Side-chain swaps in a minibinder against a Chloroflexota protein

The starting design was a 73-residue minibinder that laid two helices against a putative restriction endonuclease domain-containing protein from Chloroflexota. All structures and binding outcomes here were computed, not measured.

Target: MENIMAAIHSIRVSGDILDKDISEQEFMARYGEQDACEWADGCALKLPQDDTTCEAVSRFLSALFTNYFAASEQTGAVSVNPLLKTAMGLRRPDIVVYEGTATTSPIEKASLVVEISTHESHRRDRVEKFLAYEATGITEYWLIDVAIEEVLFYQLDDNGFYELAELDEAYLHHSVALPRLQISPDIFWNDKMPDANEVIDLAKAMLR

Starting binder: MTERQRELLRDEAAARALIRRLEERLAEFEREAASRPDGGKKAEYLRDFIEYYREFIRQAEEHLARLEEERRR

Predicted starting complex, target first:
Amino acid sequence: MENIMAAIHSIRVSGDILDKDISEQEFMARYGEQDACEWADGCALKLPQDDTTCEAVSRFLSALFTNYFAASEQTGAVSVNPLLKTAMGLRRPDIVVYEGTATTSPIEKASLVVEISTHESHRRDRVEKFLAYEATGITEYWLIDVAIEEVLFYQLDDNGFYELAELDEAYLHHSVALPRLQISPDIFWNDKMPDANEVIDLAKAMLR
Amino acid sequence: MTERQRELLRDEAAARALIRRLEERLAEFEREAASRPDGGKKAEYLRDFIEYYREFIRQAEEHLARLEEERRR
């Protein structure tokens, strides 16, 4: 398969532009400690505000991944809204899961990225981000759309392209990046998200 | 073949691969949109995605055209 990396820069990004024609180094110096900024196509971009439903999903997943690593023999870490180095610049996904214990900014290697999507204008960025994460070679990408109650579990195929993962007979996704993690897409659409004790129990049950 | 010519050929191949990938994604969205005749928020989203991917393809095609023009010089 031909690598699209050399051409990905031809895709123009969208968003609220804070600064133009700056290098990655200039972005890090000016915006690197800002919570809500990305860098792509020479531009510093302002991220939109999250809504309450997105925050609940983010808290649930962050807790789930954290407890997964605490209960498993797999080494790894979870970051919420970190800067991540990608083929299309420095992006700030909702959650990044990565191997190892050392954290840098930006994170340079991720095994799983999660985007939590609403109706608001960031939809285009998530299409751009789909290509960015695919071209970067991030093993697994979860897109959780709370506006239409849809969960898409993407994983790289042998050719380096995302394809939707198949659910098993019990309607569970089996994560490639987190081999013992199992999750139903239905868990996101209950009347309330699992609480802290329920998350601990879920993580332990996955790992038995 | 010069080093610059090799670079242009690699870049042209990458641009064509990107266009193919974008066209595959567009076709996926077009098929899903066709299966949802009643509308709703998902149908609205799909129309936006289709439009956005068409713009991306145009941008990649412009990039490829610029590379091809430079190679002919």

On binder helix 1, Leu18 nestled among target Ile4, Ala7, Ile8 and Ile11, while Arg21 formed a salt bridge with target Glu134. On helix 2, Tyr52, Tyr53 and Phe56 gathered around target Val127. Each round began from the parent sequence, the best design up to that point.

Round 1. In silico, the affinity of the A17D and K42H variant fell far below that of the parent sequence. Binder Ala17 had grazed target Glu2 and Ile4, and Lys42 had paired with target Glu150. The variant could not be placed reliably, so repulsion between the new aspartate and Glu2 was only a possible cause.

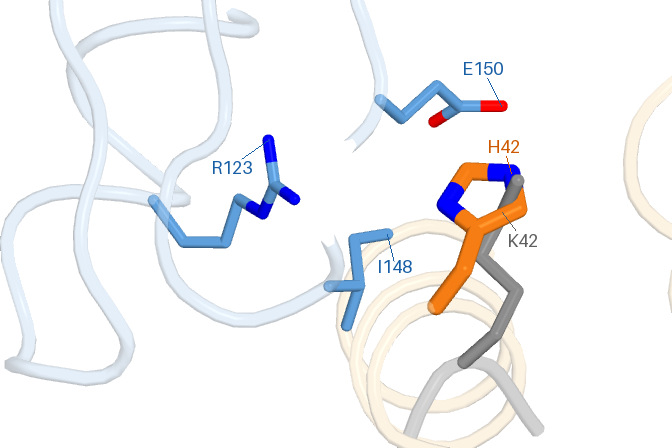
K42H overlaid on the earlier pose, with the old side chain gray, the new one orange, and target Arg123, Ile148 and Glu150 blue. In every panel, a dashed line is a polar contact in that particular model; the text goes by what most predictions agree on, which may be fewer bonds.

Round 2. R20Q and E62D were predicted to make the binder bind far worse. Neutral glutamine could not keep binder Arg20's salt bridge to target Glu2, whereas binder Glu62 had no lasting contact to lose. With no dependable pose for the variant, the cause stayed open.

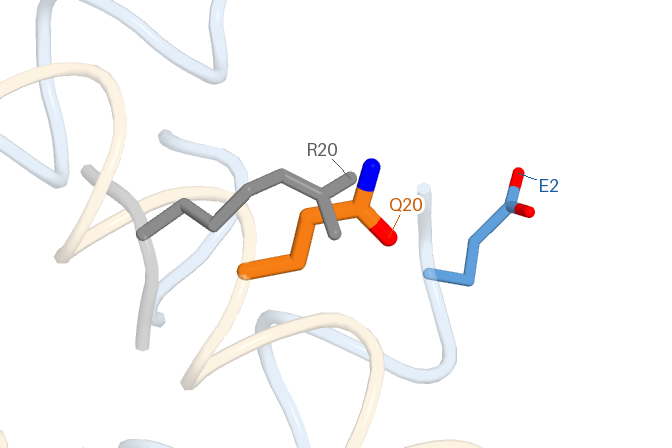
R20Q beside target Glu2.

Round 3. The L18G and K42E swaps hurt predicted binding. Glycine gave up the leucine's hydrophobic cluster and only brushed target Ile4, while the charge reversal removed the salt bridge to target Glu150. The binder shifted, and its Arg21 parted from target Glu134. Either swap could have been responsible.

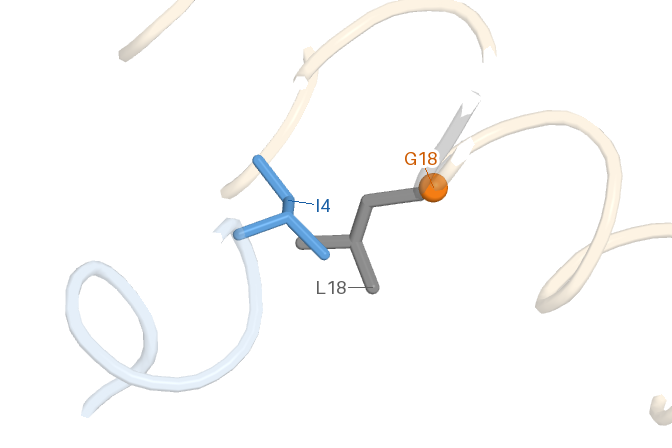
L18G near target Ile4, with the old binder overlaid on the new pose.

Round 4. After F49Y, the modelled interface was plausibly more stable. Binder Phe49 had only skimmed target Val127, but tyrosine lay against His122, Arg126 and Val127 and hydrogen-bonded to His122. Binder Asp48 also gained a salt bridge to target Arg123. Closer engagement of this partly polar helix probably helped, and the swap was kept.

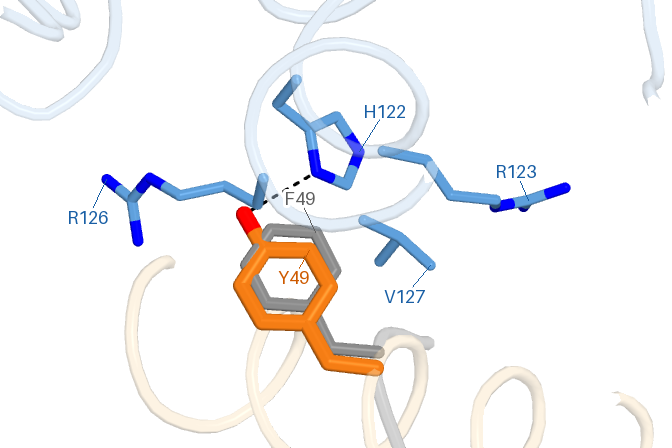
F49Y with target His122, Arg123, Arg126 and Val127.

Round 5. With A15V and R25M, computed affinity dropped steeply. Binder Met25 stayed against target Phe130 but lacked the arginine's hydrogen bond to the Arg126 backbone. Binder Val15 met target Ile4, while neighbouring contacts with target Glu2 and Ile11 vanished, suggesting that the branched valine disturbed the seating of helix 1.

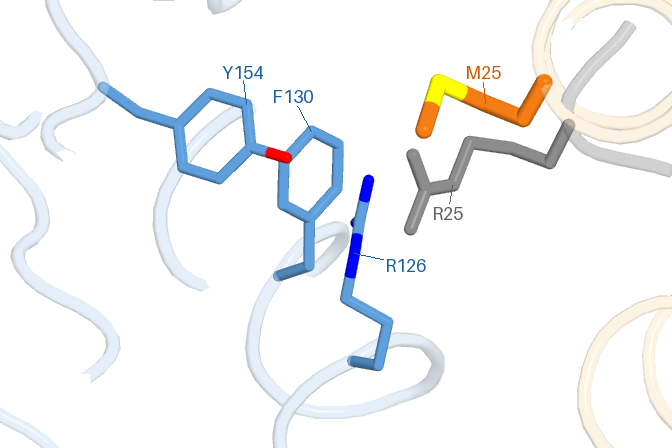
R25M with target Arg126, Phe130 and Tyr154.

Round 6. A binder carrying A17D and H63T was expected to bind much worse. In the parent sequence, Ala17 rested on target Glu2 and His63 on target Ser10. No trustworthy pose emerged. A repeat failure with Asp17 fitted repulsion from Glu2, although that swap was not isolated.

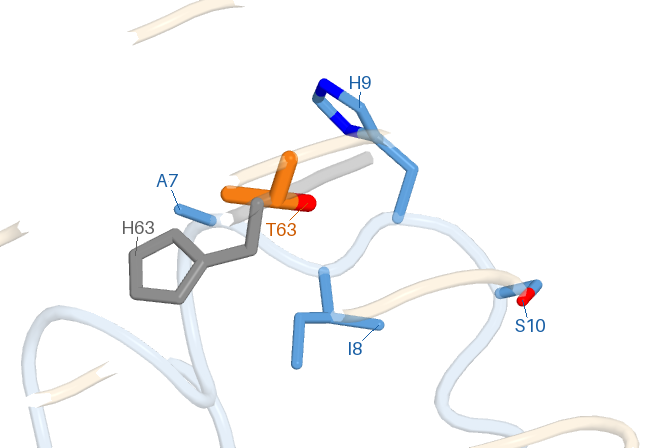
H63T with target Ala7, Ile8, His9 and Ser10.

Round 7. The K42H and Y49M swaps helped binding in the prediction. Binder His42 gave up the salt bridge to target Glu150, but removed a positive charge from beside target Arg126. Binder Met49 kept only target Val127, while Tyr45 and Asp48 settled against target Arg123. Eased repulsion and repacking may have outweighed the lost bonds. Both swaps entered the parent sequence.

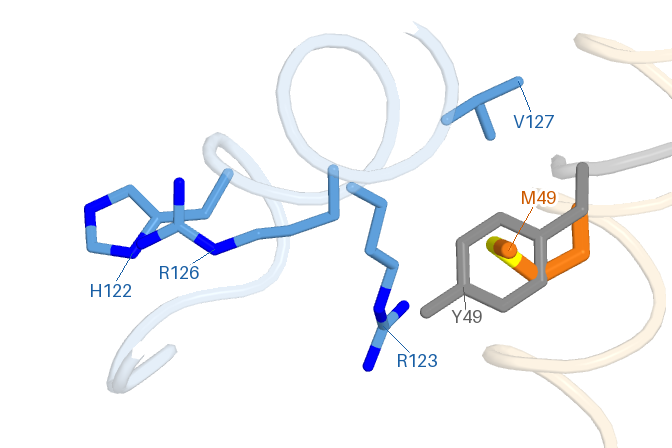
Y49M with target His122, Arg123, Arg126 and Val127.

Round 8. F56V left the predicted interface plausibly less stable. Binder Phe56 had spanned target Ile11, Arg124, Val127, Glu128 and Leu131, whereas valine reached only Ile11 and Val127. Binder Leu22 also came away from Leu131. The cost probably lay in packing that was not adequately replaced.

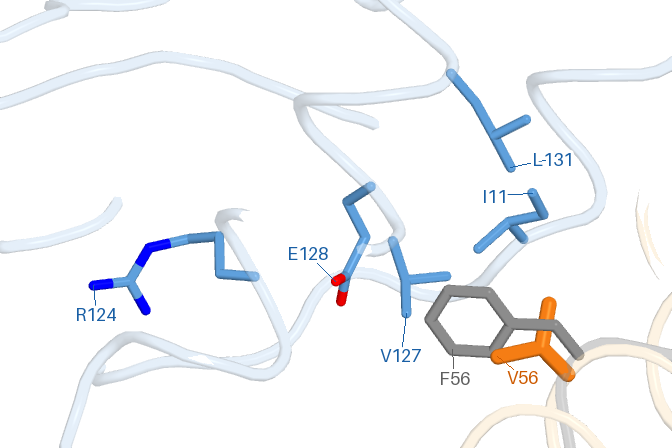
F56V with target Ile11, Arg124, Val127, Glu128 and Leu131.

Round 9. In silico, the F56L and Q59E variant's affinity was about level with the parent sequence. Leucine lost most of the ring's contacts, while binder position 59 exchanged a hydrogen bond to the backbone of target Arg12 for a salt bridge with its side chain. The effects may have cancelled, and neither swap was kept.

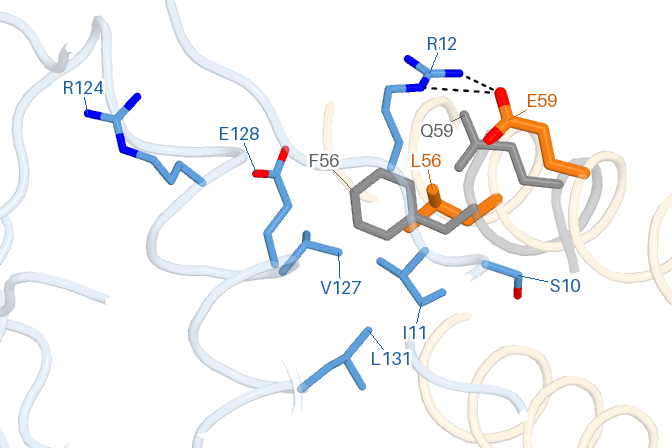
F56L and Q59E with target residues including Ile11, Arg12 and Val127.

Round 10. A15V and K41R made the design a far weaker binder in the model. Binder Val15 pressed on target Ala7, and its neighbour Ala14 lost target Ala6. Binder Arg41, like the lysine, only grazed target Ala147 and Ile148. These small changes did not explain so large a drop.

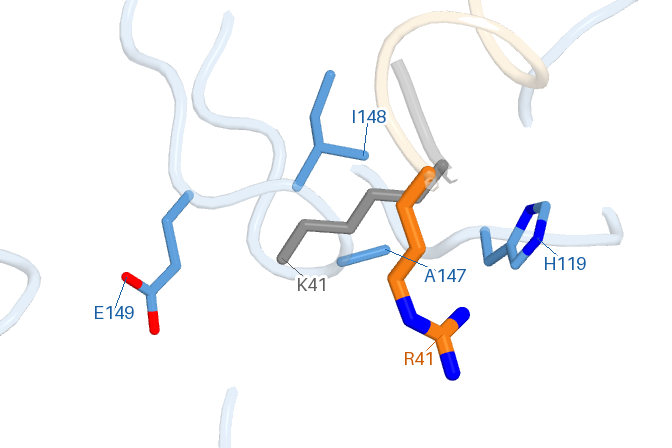
K41R with target His119, Ala147, Ile148 and Glu149.

Round 11. The A15V and R25I swaps badly hurt predicted binding. The binder adopted a different pose, with Val15 just reaching target Leu131 and Ile25 holding nothing in place of target Phe130. Val15 had now fared poorly with three different partners, suggesting that this position needed a small side chain.

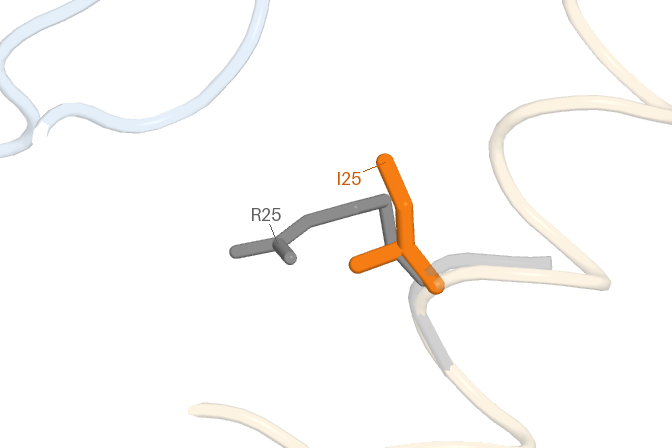
R25I with the old binder overlaid on the new pose and no target residue near enough to draw.

Round 12. After R21Y and F56A, the computed interface looked less stable. Binder Tyr21 reached target Met1, Ile4 and Leu131, but traded the Glu134 salt bridge for a hydrogen bond and lost the bond to the Tyr162 backbone. Binder Ala56 retained only target Ile11, and the pose shifted. Losses at either position could have mattered.

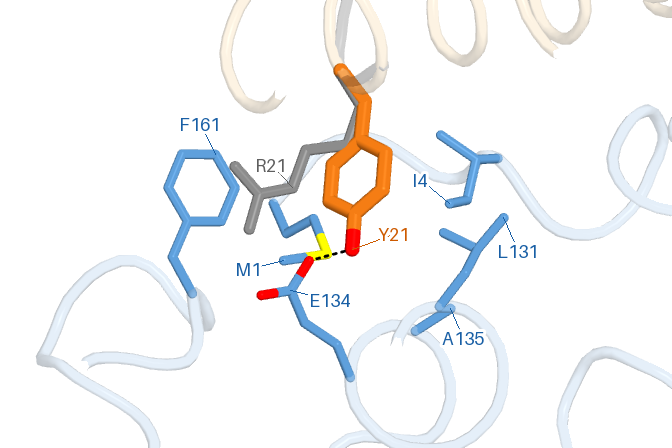
R21Y with target residues including Ile4, Leu131, Glu134 and Phe161, the old binder overlaid on the new pose.

Round 13. The Y53Q variant's computed affinity declined sharply. Binder Tyr53 had leaned on target Val127, which glutamine scarcely reached, and binder Tyr45 lost target Arg123 and Ile148. The aromatic ring probably both covered the hydrophobic valine and helped hold helix 2 in position.

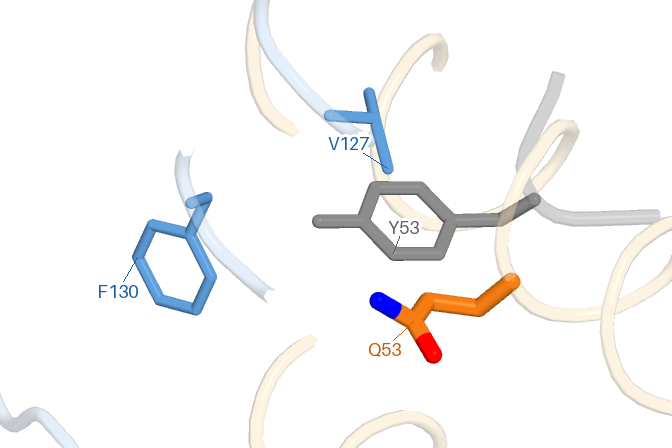
Y53Q with target Val127 and Phe130.

Round 14. M49Y and F56Y were predicted to make the binder bind less well. Binder Tyr49 contacted target Arg123 and Val127 without recovering its earlier hydrogen bond to His122. Binder Tyr56 kept target Ile11, Val127 and Leu131 but lost Arg124 and Glu128. Neither hydroxyl found a bonding partner on the target, a possible source of the cost.

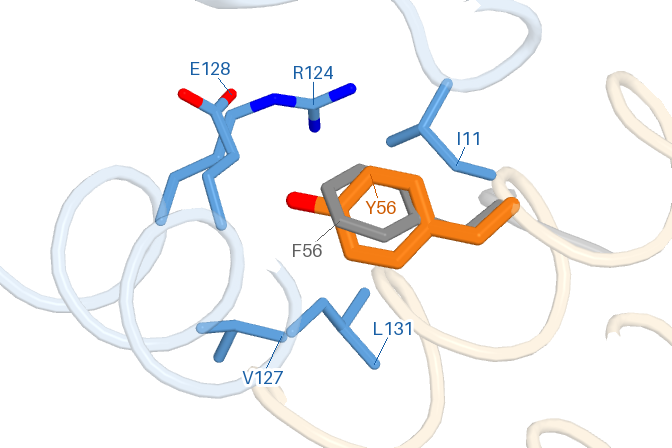
F56Y with target Ile11, Arg124, Val127, Glu128 and Leu131.

Round 15. The R25M and F56V swaps helped modelled binding. Binder Val56 again reached only target Ile11 and Val127, but Met25 now covered target Leu131 as well as Phe130. Binder Phe29 gained target Arg126, and Arg36 bonded to the backbone of target Ile148. Since F56V alone had hurt, methionine plausibly made up for the lost hydrophobic packing. Both swaps were kept.

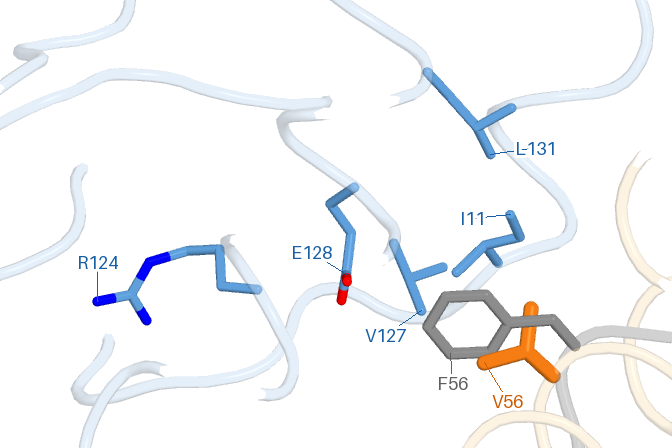
F56V among target Ile11, Arg124, Val127, Glu128 and Leu131.

The round 15 design was the best overall. It differed from the start by R25M, K42H, F49M and F56V, and was predicted to bind far better, with a confidently modelled interface.

Final binder: MTERQRELLRDEAAARALIRRLEEMLAEFEREAASRPDGGKHAEYLRDMIEYYREVIRQAEEHLARLEEERRR

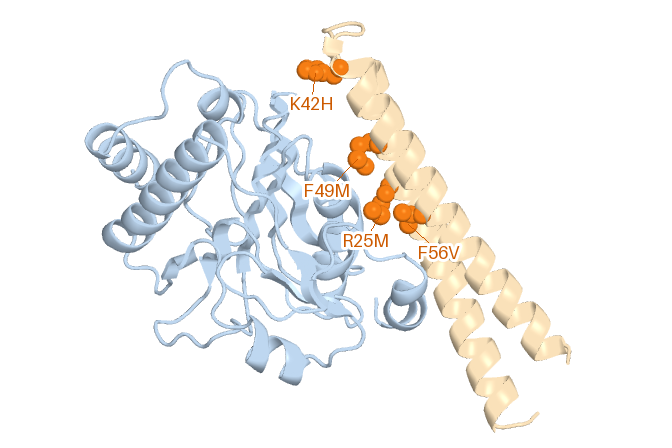
The final complex, with the target pale blue, the binder pale orange and side chains changed from the start as orange spheres.

The predictions favored a hydrophobic centre: binder Leu18 on the target's N-terminal helix, Tyr52 and Tyr53 on target Val127, and Met25 across target Phe130 and Leu131. Binder position 56 suited phenylalanine, with valine favored only alongside Met25. At position 49, tyrosine beat phenylalanine, and methionine paired with His42 did better still.

Around that centre, the favored design matched charges, pairing binder Arg21 with target Glu134, Arg36 with target Glu150, Asp48 with target Arg123 and Glu55 with target Arg12. The clearest thing to avoid was glutamine at binder position 53. On the evidence of paired swaps, the predictions also disfavored valine at 15, aspartate at 17, glycine at 18, and giving up the arginines at 20 and 21.